User: How does this 69-residue minibinder sit on its target, 7-cyano-7-deazaguanine synthase from Bacillota?

Target, possibly a single domain: MGPFEKLGKIFNLNRSFDMWLINKVFHIVGHKDRKQYLQYPTTFCNASKPYDKENHVVRYHFLQCPNAEFAKKYNLMHVLLLFCNADYWGISQLHGTLIHQGTCGNCDKCDYCIVGSKNPMAKKYEIVKDENGFLVSQKI

Starting design: QREYEIEEALFLFRLLLVLQQKINRARKNGDEEKFKKYQKAYFAALIFAHNPPEKSPKEIANEILKELQ

Co-folded model of the target and the binder:
Amino acid sequence: MGPFEKLGKIFNLNRSFDMWLINKVFHIVGHKDRKQYLQYPTTFCNASKPYDKENHVVRYHFLQCPNAEFAKKYNLMHVLLLFCNADYWGISQLHGTLIHQGTCGNCDKCDYCIVGSKNPMAKKYEIVKDENGFLVSQKI
Amino acid sequence: QREYEIEEALFLFRLLLVLQQKINRARKNGDEEKFKKYQKAYFAALIFAHNPPEKSPKEIANEILKELQ
Repeated sequence: MGPFEKLGKIFNLNRSFDMWLINKVFHIVGHKDRKQYLQYPTTFCNASKPYDKENHVVRYHFLQCPNAEFAKKYNLMHVLLLFCNADYWGISQLHGTLIHQGTCGNCDKCDYCIVGSKNPMAKKYEIVKDENGFLVSQKI
Repeated sequence: QREYEIEEALFLFRLLLVLQQKINRARKNGDEEKFKKYQKAYFAALIFAHNPPEKSPKEIANEILKELQ
């Protein structure tokens, strides 16, 4: 048993079981978002889609992001950029690819799409920087 | 309703960024206990950010960080 099996909680999103597990993590967080939104309507407005088991795609969406709302209120969009752009790196650490065309910082919604990096869907997009420094995914 | 001064808002936003980084690291490492703990702290900080109490952001951060110990 190698040392990485002791760390066997590290996700590799190219493995279908790990995609299913990360989907459950996002679902649990999304459930908490919806409960919190009922009491605090300035928090995440979660609009995530059901897990696409056939294609192994997580669609984790928001119609309202409290980080974006806070940044807009206090004119801190340069800090919000760090939040949003870091998600590309965070998903890459799981051997996954984050695909989104916008966030609540530069668009009307956050439309995160998460796949394993070997998934053919990941090859259809490139990361580009918009005029304000936000990274987005552009279809090739 | 009270609003933060810009320096106070920046402090709180940096706290949120640090907590998000801790959540991401816990997820990467598969550390479910830290993931849940930092997620809870992150949500608490979001509520304070959007519902300013009469406390300073430094007092807010101390309360949140105390709960992490």

Reply: All structures and binding outcomes here are computational predictions, not measurements. Two binder helices lie against a largely hydrophobic surface. On the first, F13 nestles among target N67, F70, A71, L76, V79, L80 and F83, while L16 and L17 also meet target F83. On the second, Y42 hydrogen-bonds to target N67, and H50 to the backbone of target P66. This design is the initial running best.

User: What happens to binding with the binder mutations G30D, Y42W and F43K?

Reply: Predicted binding decreases sharply, and no reliable pose emerges. Loop residue G30 only grazes target K9, but in the second helix Y42 bonds to target N67 and F43 rests against target K32, Q36 and F44. Tryptophan lacks the tyrosine hydroxyl, and lysine could repel target K32, though neither effect is isolated.

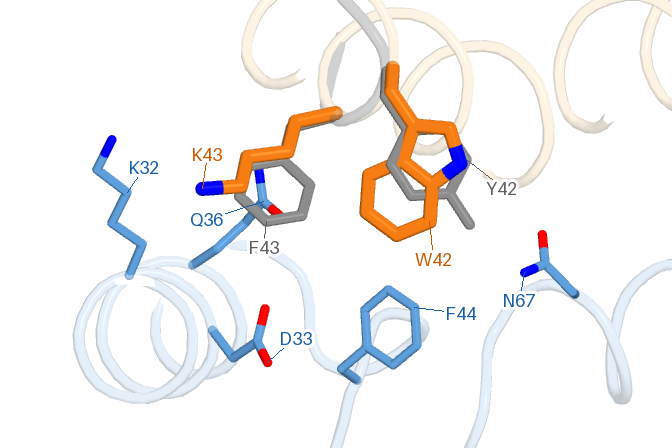
Binder F43K and Y42W are overlaid on the earlier pose near target K32, Q36, F44 and N67, with old side chains gray, new ones orange and target residues blue. Only one of the repeated predictions is pictured each time, with dashes for its possible hydrogen bonds; some don't hold up in repeat predictions, and the text doesn't count them.

User: Is binding increased, decreased or unchanged by F43N alone?

Reply: Increased, in the prediction. Asparagine keeps the contact with target Q36 and gives up target K32 and F44, while binder L46 picks up target T43. A small, neutral amide may suit this partly polar spot better than a ring. This variant becomes the running best.

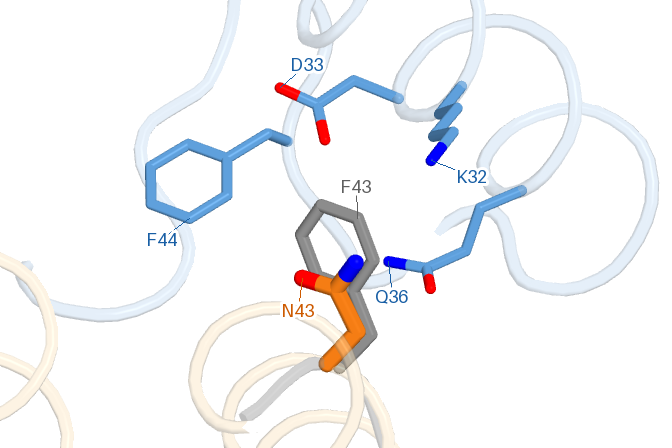
Binder F43N is shown beside target K32, D33, Q36 and F44.

User: Does the L17I, N43F and L46A variant gain or lose affinity relative to the running best?

Reply: It loses much of its predicted affinity and cannot be placed with confidence. In the running best, L17 meets target L82 and F83, and L46 covers target T43, F44 and P66. Restoring F43 undoes a favorable mutation, and alanine probably leaves a gap at 46, but their shares of the loss are unknown.

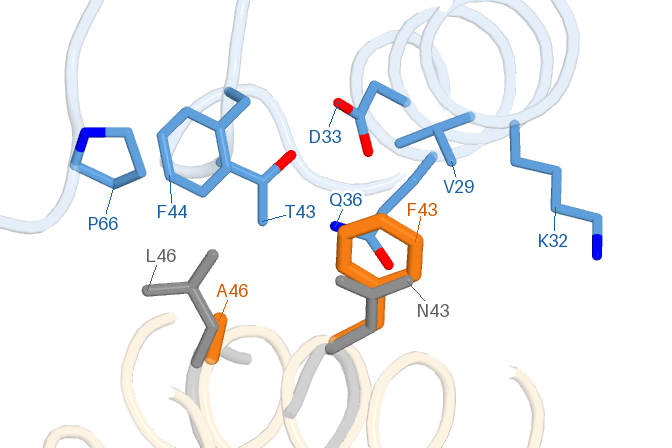
Binder L46A and N43F are overlaid on the earlier pose near target Q36, T43, F44 and P66.

User: Does N24F strengthen or weaken the complex?

Reply: It greatly weakens the modelled complex, leaving no dependable pose. N24, in the first helix, just brushes target A86. Light contact need not mean spare room, and a rigid ring may simply not fit there.

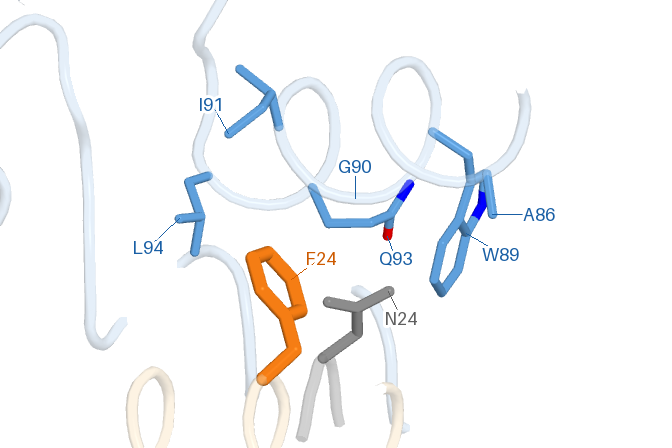
Binder N24F appears with target A86, W89, G90, Q93 and L94.

User: Where does I6Y with L17F and R27F belong: stronger binder, weaker binder or no change?

Reply: Essentially no predicted change, so the running best stays. Along the first helix, Y6 trades a faint touch on target Y74 for packing against target L76, which binder L10 now meets too. F17 retains target L82 and F83. Position 27 keeps target L94 and swaps target F11 for L7, I22 and V25. The gains may be offset as binder Q20 loses its hydrogen bond and packing with target F83, and binder E32 leaves target G2.

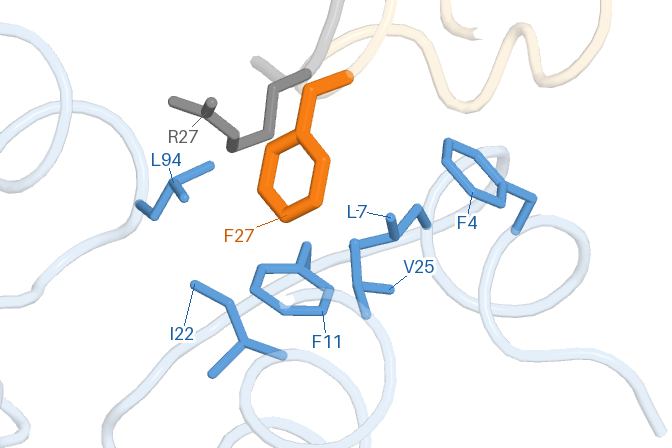
Binder R27F is shown among target L7, F11, I22, V25 and L94.

User: What happens to binding if I6Y and L17F come with L16I?

Reply: Computed binding increases, and all three mutations join the running best. Binder Y6 and L10 again reach target L76, F17 lies against target L82 and F83, and I16 keeps leucine's contact with target F83. Binder L46 and I47 lose target T43 and Q36, respectively, but the Q20 hydrogen bond survives. The advantage over the previous variant could come from I16, from retaining R27, or both.

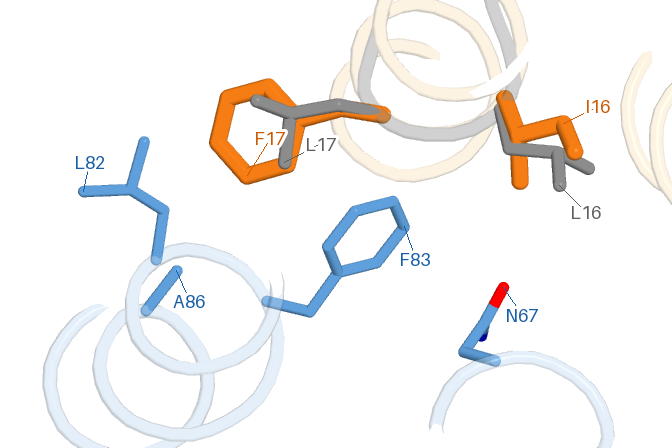
Binder L17F and L16I appear beside target N67, L82, F83 and A86.

User: Classify binding after F17Y and E32T as increased, decreased or unchanged.

Reply: Decreased, by prediction. Y17 still meets target L82 and F83, though its hydroxyl may be unwelcome on that oily patch. In the second helix, E32 lies against target G2 and F4, whereas T32 has no lasting contact. Binder R27, F35 and Y42 also lose packing. Either mutation could be responsible.

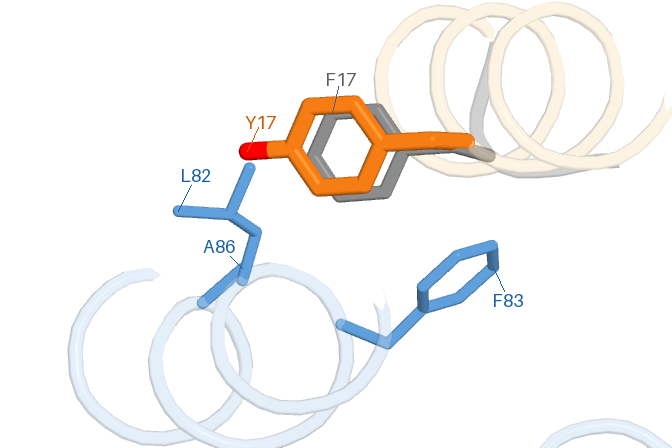
Binder F17Y is shown with target L82, F83 and A86.

User: Is affinity gained or lost with A9I, L10F and K28N?

Reply: Predicted affinity drops steeply, and the binder sits differently. Position 9 leaves target F70 and Y74, position 10 moves from target L76 to F44 and P66, and position 28 hydrogen-bonds to target E5 instead of Q93. Extra bulk at 9 or 10 may keep the first helix from seating as before.

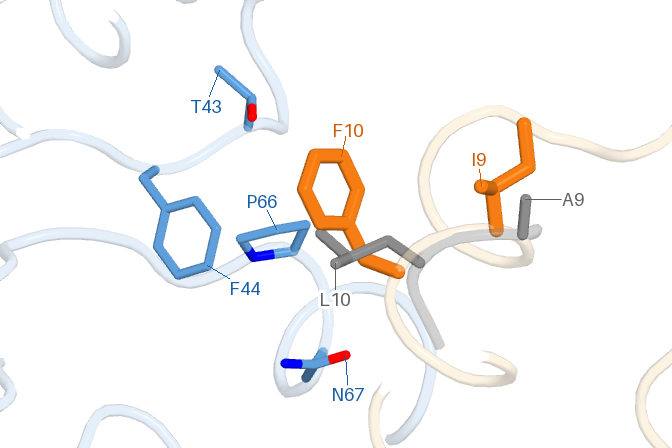
Binder L10F and A9I appear near target T43, F44, P66 and N67, with the old binder superimposed on the variant's pose.

User: Do Y42R and I47V strengthen or weaken the complex?

Reply: They weaken it greatly in the prediction. Y42 packs against target F44 and bonds to target N67, while R42 merely skims that ring and lacks the bond. The shorter V47 nearly loses target Y40. Binder Q20, R27 and F35 shed contacts too, suggesting that the disturbance spreads across both helices.

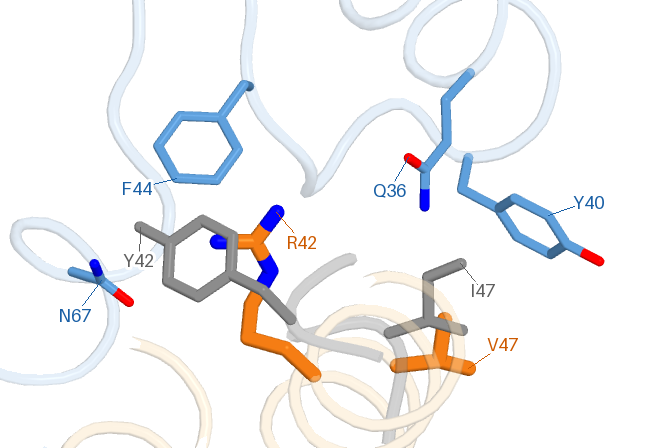
Binder Y42R and I47V are shown with target Q36, Y40, F44 and N67.

User: Does Y4K give a stronger binder, a weaker binder or no change?

Reply: A far weaker predicted binder, with no trustworthy pose. Y4, in the loop before the first helix, lies against target F70 and Y74 and makes a backbone hydrogen bond to the latter. Lysine has the same backbone, so the missing aromatic packing is the likelier cause.

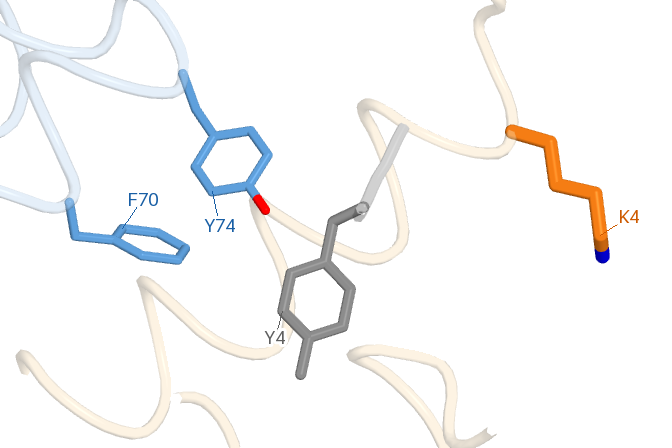
Binder Y4K is overlaid on the earlier pose beside target F70 and Y74.

User: What happens to binding with A9P, D31P and E32D?

Reply: Expected binding decreases greatly, and the pose changes. P9 loses alanine's contacts with target F70 and Y74, and D32 loses glutamate's with target G2 and F4. Loop position 31 has no stable contact either way. Proline at 9 may distort the first helix, though that effect is not isolated.

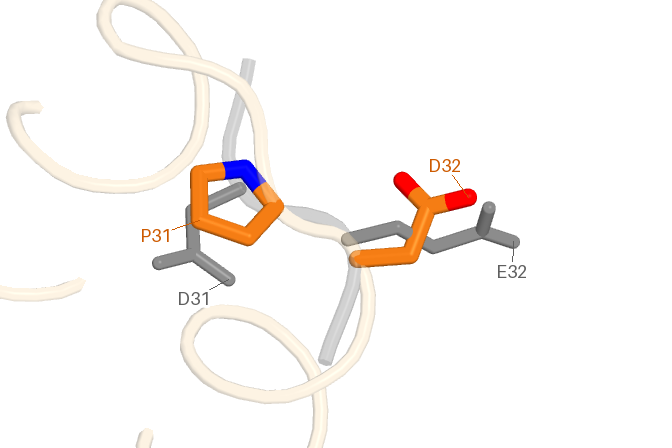
Binder E32D and D31P are shown with the old binder superimposed on the variant's pose.

User: Does E32D alone leave binding increased, decreased or unchanged?

Reply: Greatly decreased, as modelled. E32 reaches target G2 and F4 despite the nearby negative charge of target E5. Aspartate keeps the charge but is one carbon shorter and holds neither contact, so reach seems to matter. Binder K28 also loses its hydrogen bond to target Q93, and binder F35 leaves target F4.

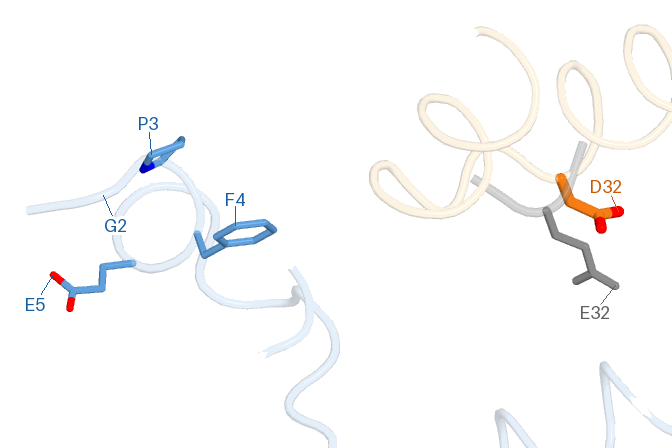
Binder E32D appears near target G2, P3, F4 and E5.

User: Does the F13Q, I16W and N29V variant gain or lose affinity?

Reply: It loses heavily in predicted affinity and adopts another pose, where none of the new residues keeps a target contact. F13 normally fills the hydrophobic pocket around target F70, L76 and F83, I16 adjoins target F83, and N29 has no regular partner. Polar glutamine probably fills that pocket poorly, and tryptophan may crowd its edge.

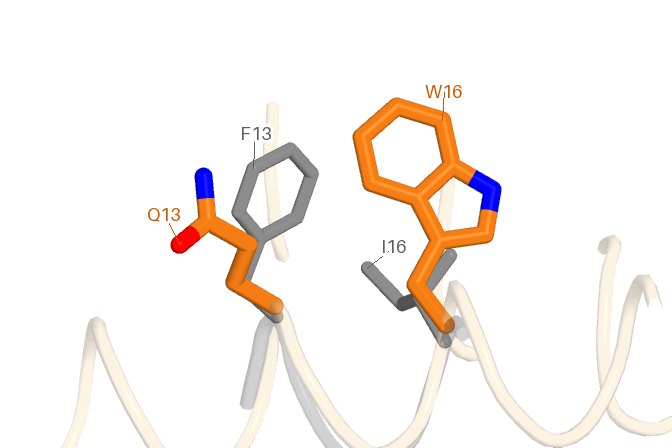
Binder F13Q and I16W are shown with the old binder superimposed on the variant's pose.

User: Does I16M strengthen or weaken the complex?

Reply: It weakens the computed complex severely. Isoleucine's packing against target F83 gives way to glancing contacts with target N67 and F83. Binder Q20 loses its hydrogen bond, and binder R27 and F35 leave target I22 and V29, respectively. A compact, branched side chain may fit here better than flexible methionine.

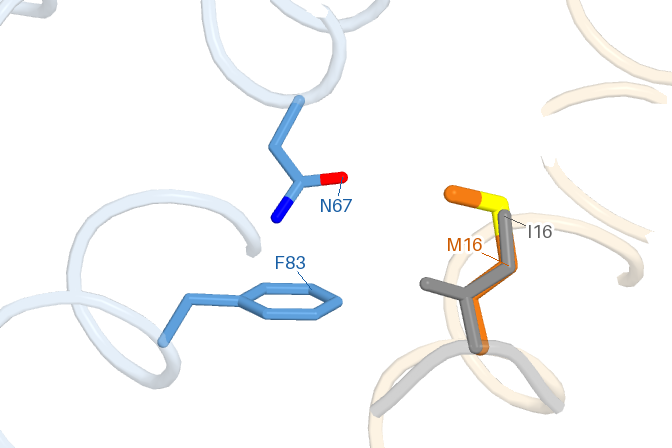
Binder I16M appears beside target N67 and F83.

User: Sort Q20N as a stronger binder, a weaker binder or no change.

Reply: A weaker binder, by prediction. Q20, in the first helix, hydrogen-bonds to the backbone of target F83. N20 touches that residue without the bond, probably because its shorter side chain cannot position the amide.

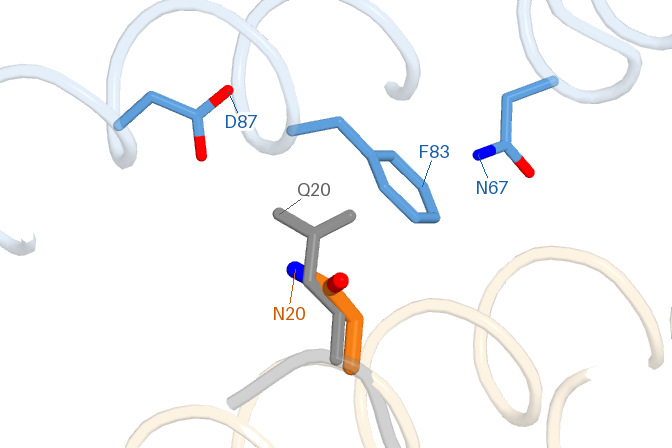
Binder Q20N is shown with target N67, F83 and D87.

User: What happens to binding with L46F?

Reply: Predicted binding decreases sharply. Leucine spans target F44 and P66, whereas phenylalanine keeps only the proline. The binder's Q20 hydrogen bond disappears, as does the packing of R27 against target I22 and E32 against target F4. The larger ring may nudge the binder out of alignment.

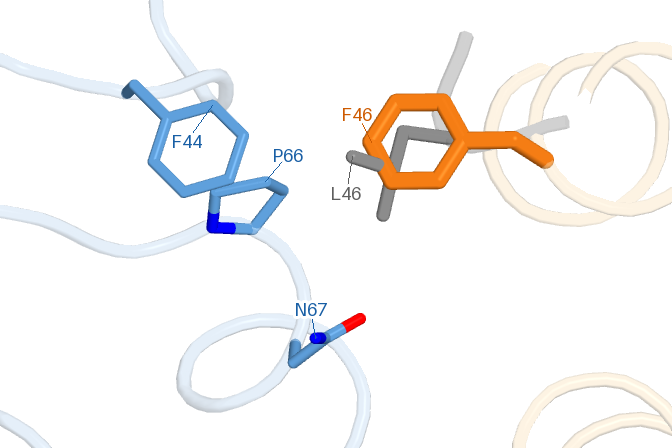
Binder L46F appears near target F44, P66 and N67.

User: Is binding increased, decreased or unchanged by E32F with L46I?

Reply: Increased, as computed, and both mutations enter the running best. I46 preserves contact with target F44 and P66. F32 rests against target M1 instead of G2 and F4, and removes a negative charge near target E5, although binder F35 loses target F4. Relieving repulsion while keeping reach could explain the gain, but neither mutation is tested alone.

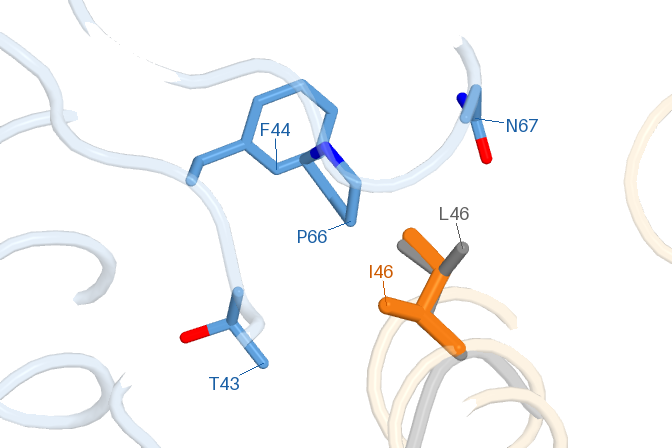
Binder L46I is shown with target T43, F44, P66 and N67.

User: Which design is best overall?

Reply: The one carrying I6Y, L16I, L17F, E32F, F43N and L46I. It is predicted to bind far better than the start, with a confidently modelled interface.

Final design: QREYEYEEALFLFRLIFVLQQKINRARKNGDFEKFKKYQKAYNAAIIFAHNPPEKSPKEIANEILKELQ

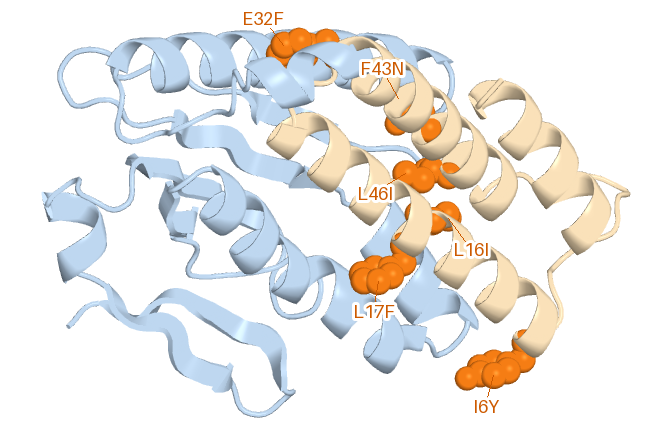
The whole final complex shows the target in pale blue and the binder in pale orange, with side chains that differ from the start as orange spheres.

User: What does this target want from a binder?

Reply: The predictions favor closely fitted hydrophobic packing supported by hydrogen bonds. Binder F13 fills the central pocket, with aromatic Y4 and small A9 against target F70 and Y74, and Y6 and L10 against target L76. Around target F83, they favor a branched aliphatic residue at 16, a hydrophobic one such as phenylalanine at 17, and glutamine's reach at 20.

On the second helix, they favor a side chain at 32 that reaches the target's N-terminus, tyrosine at 42, asparagine over phenylalanine at 43, and leucine or isoleucine at 46. Binder K28 and H50 supply further hydrogen bonds.

The clearest mutations to avoid are Y4K, I16M, Q20N, N24F, E32D and L46F, each of which lowers predicted binding alone. Replacing binder A9, F13 or Y42 also looks risky, though that evidence comes only from combined mutations.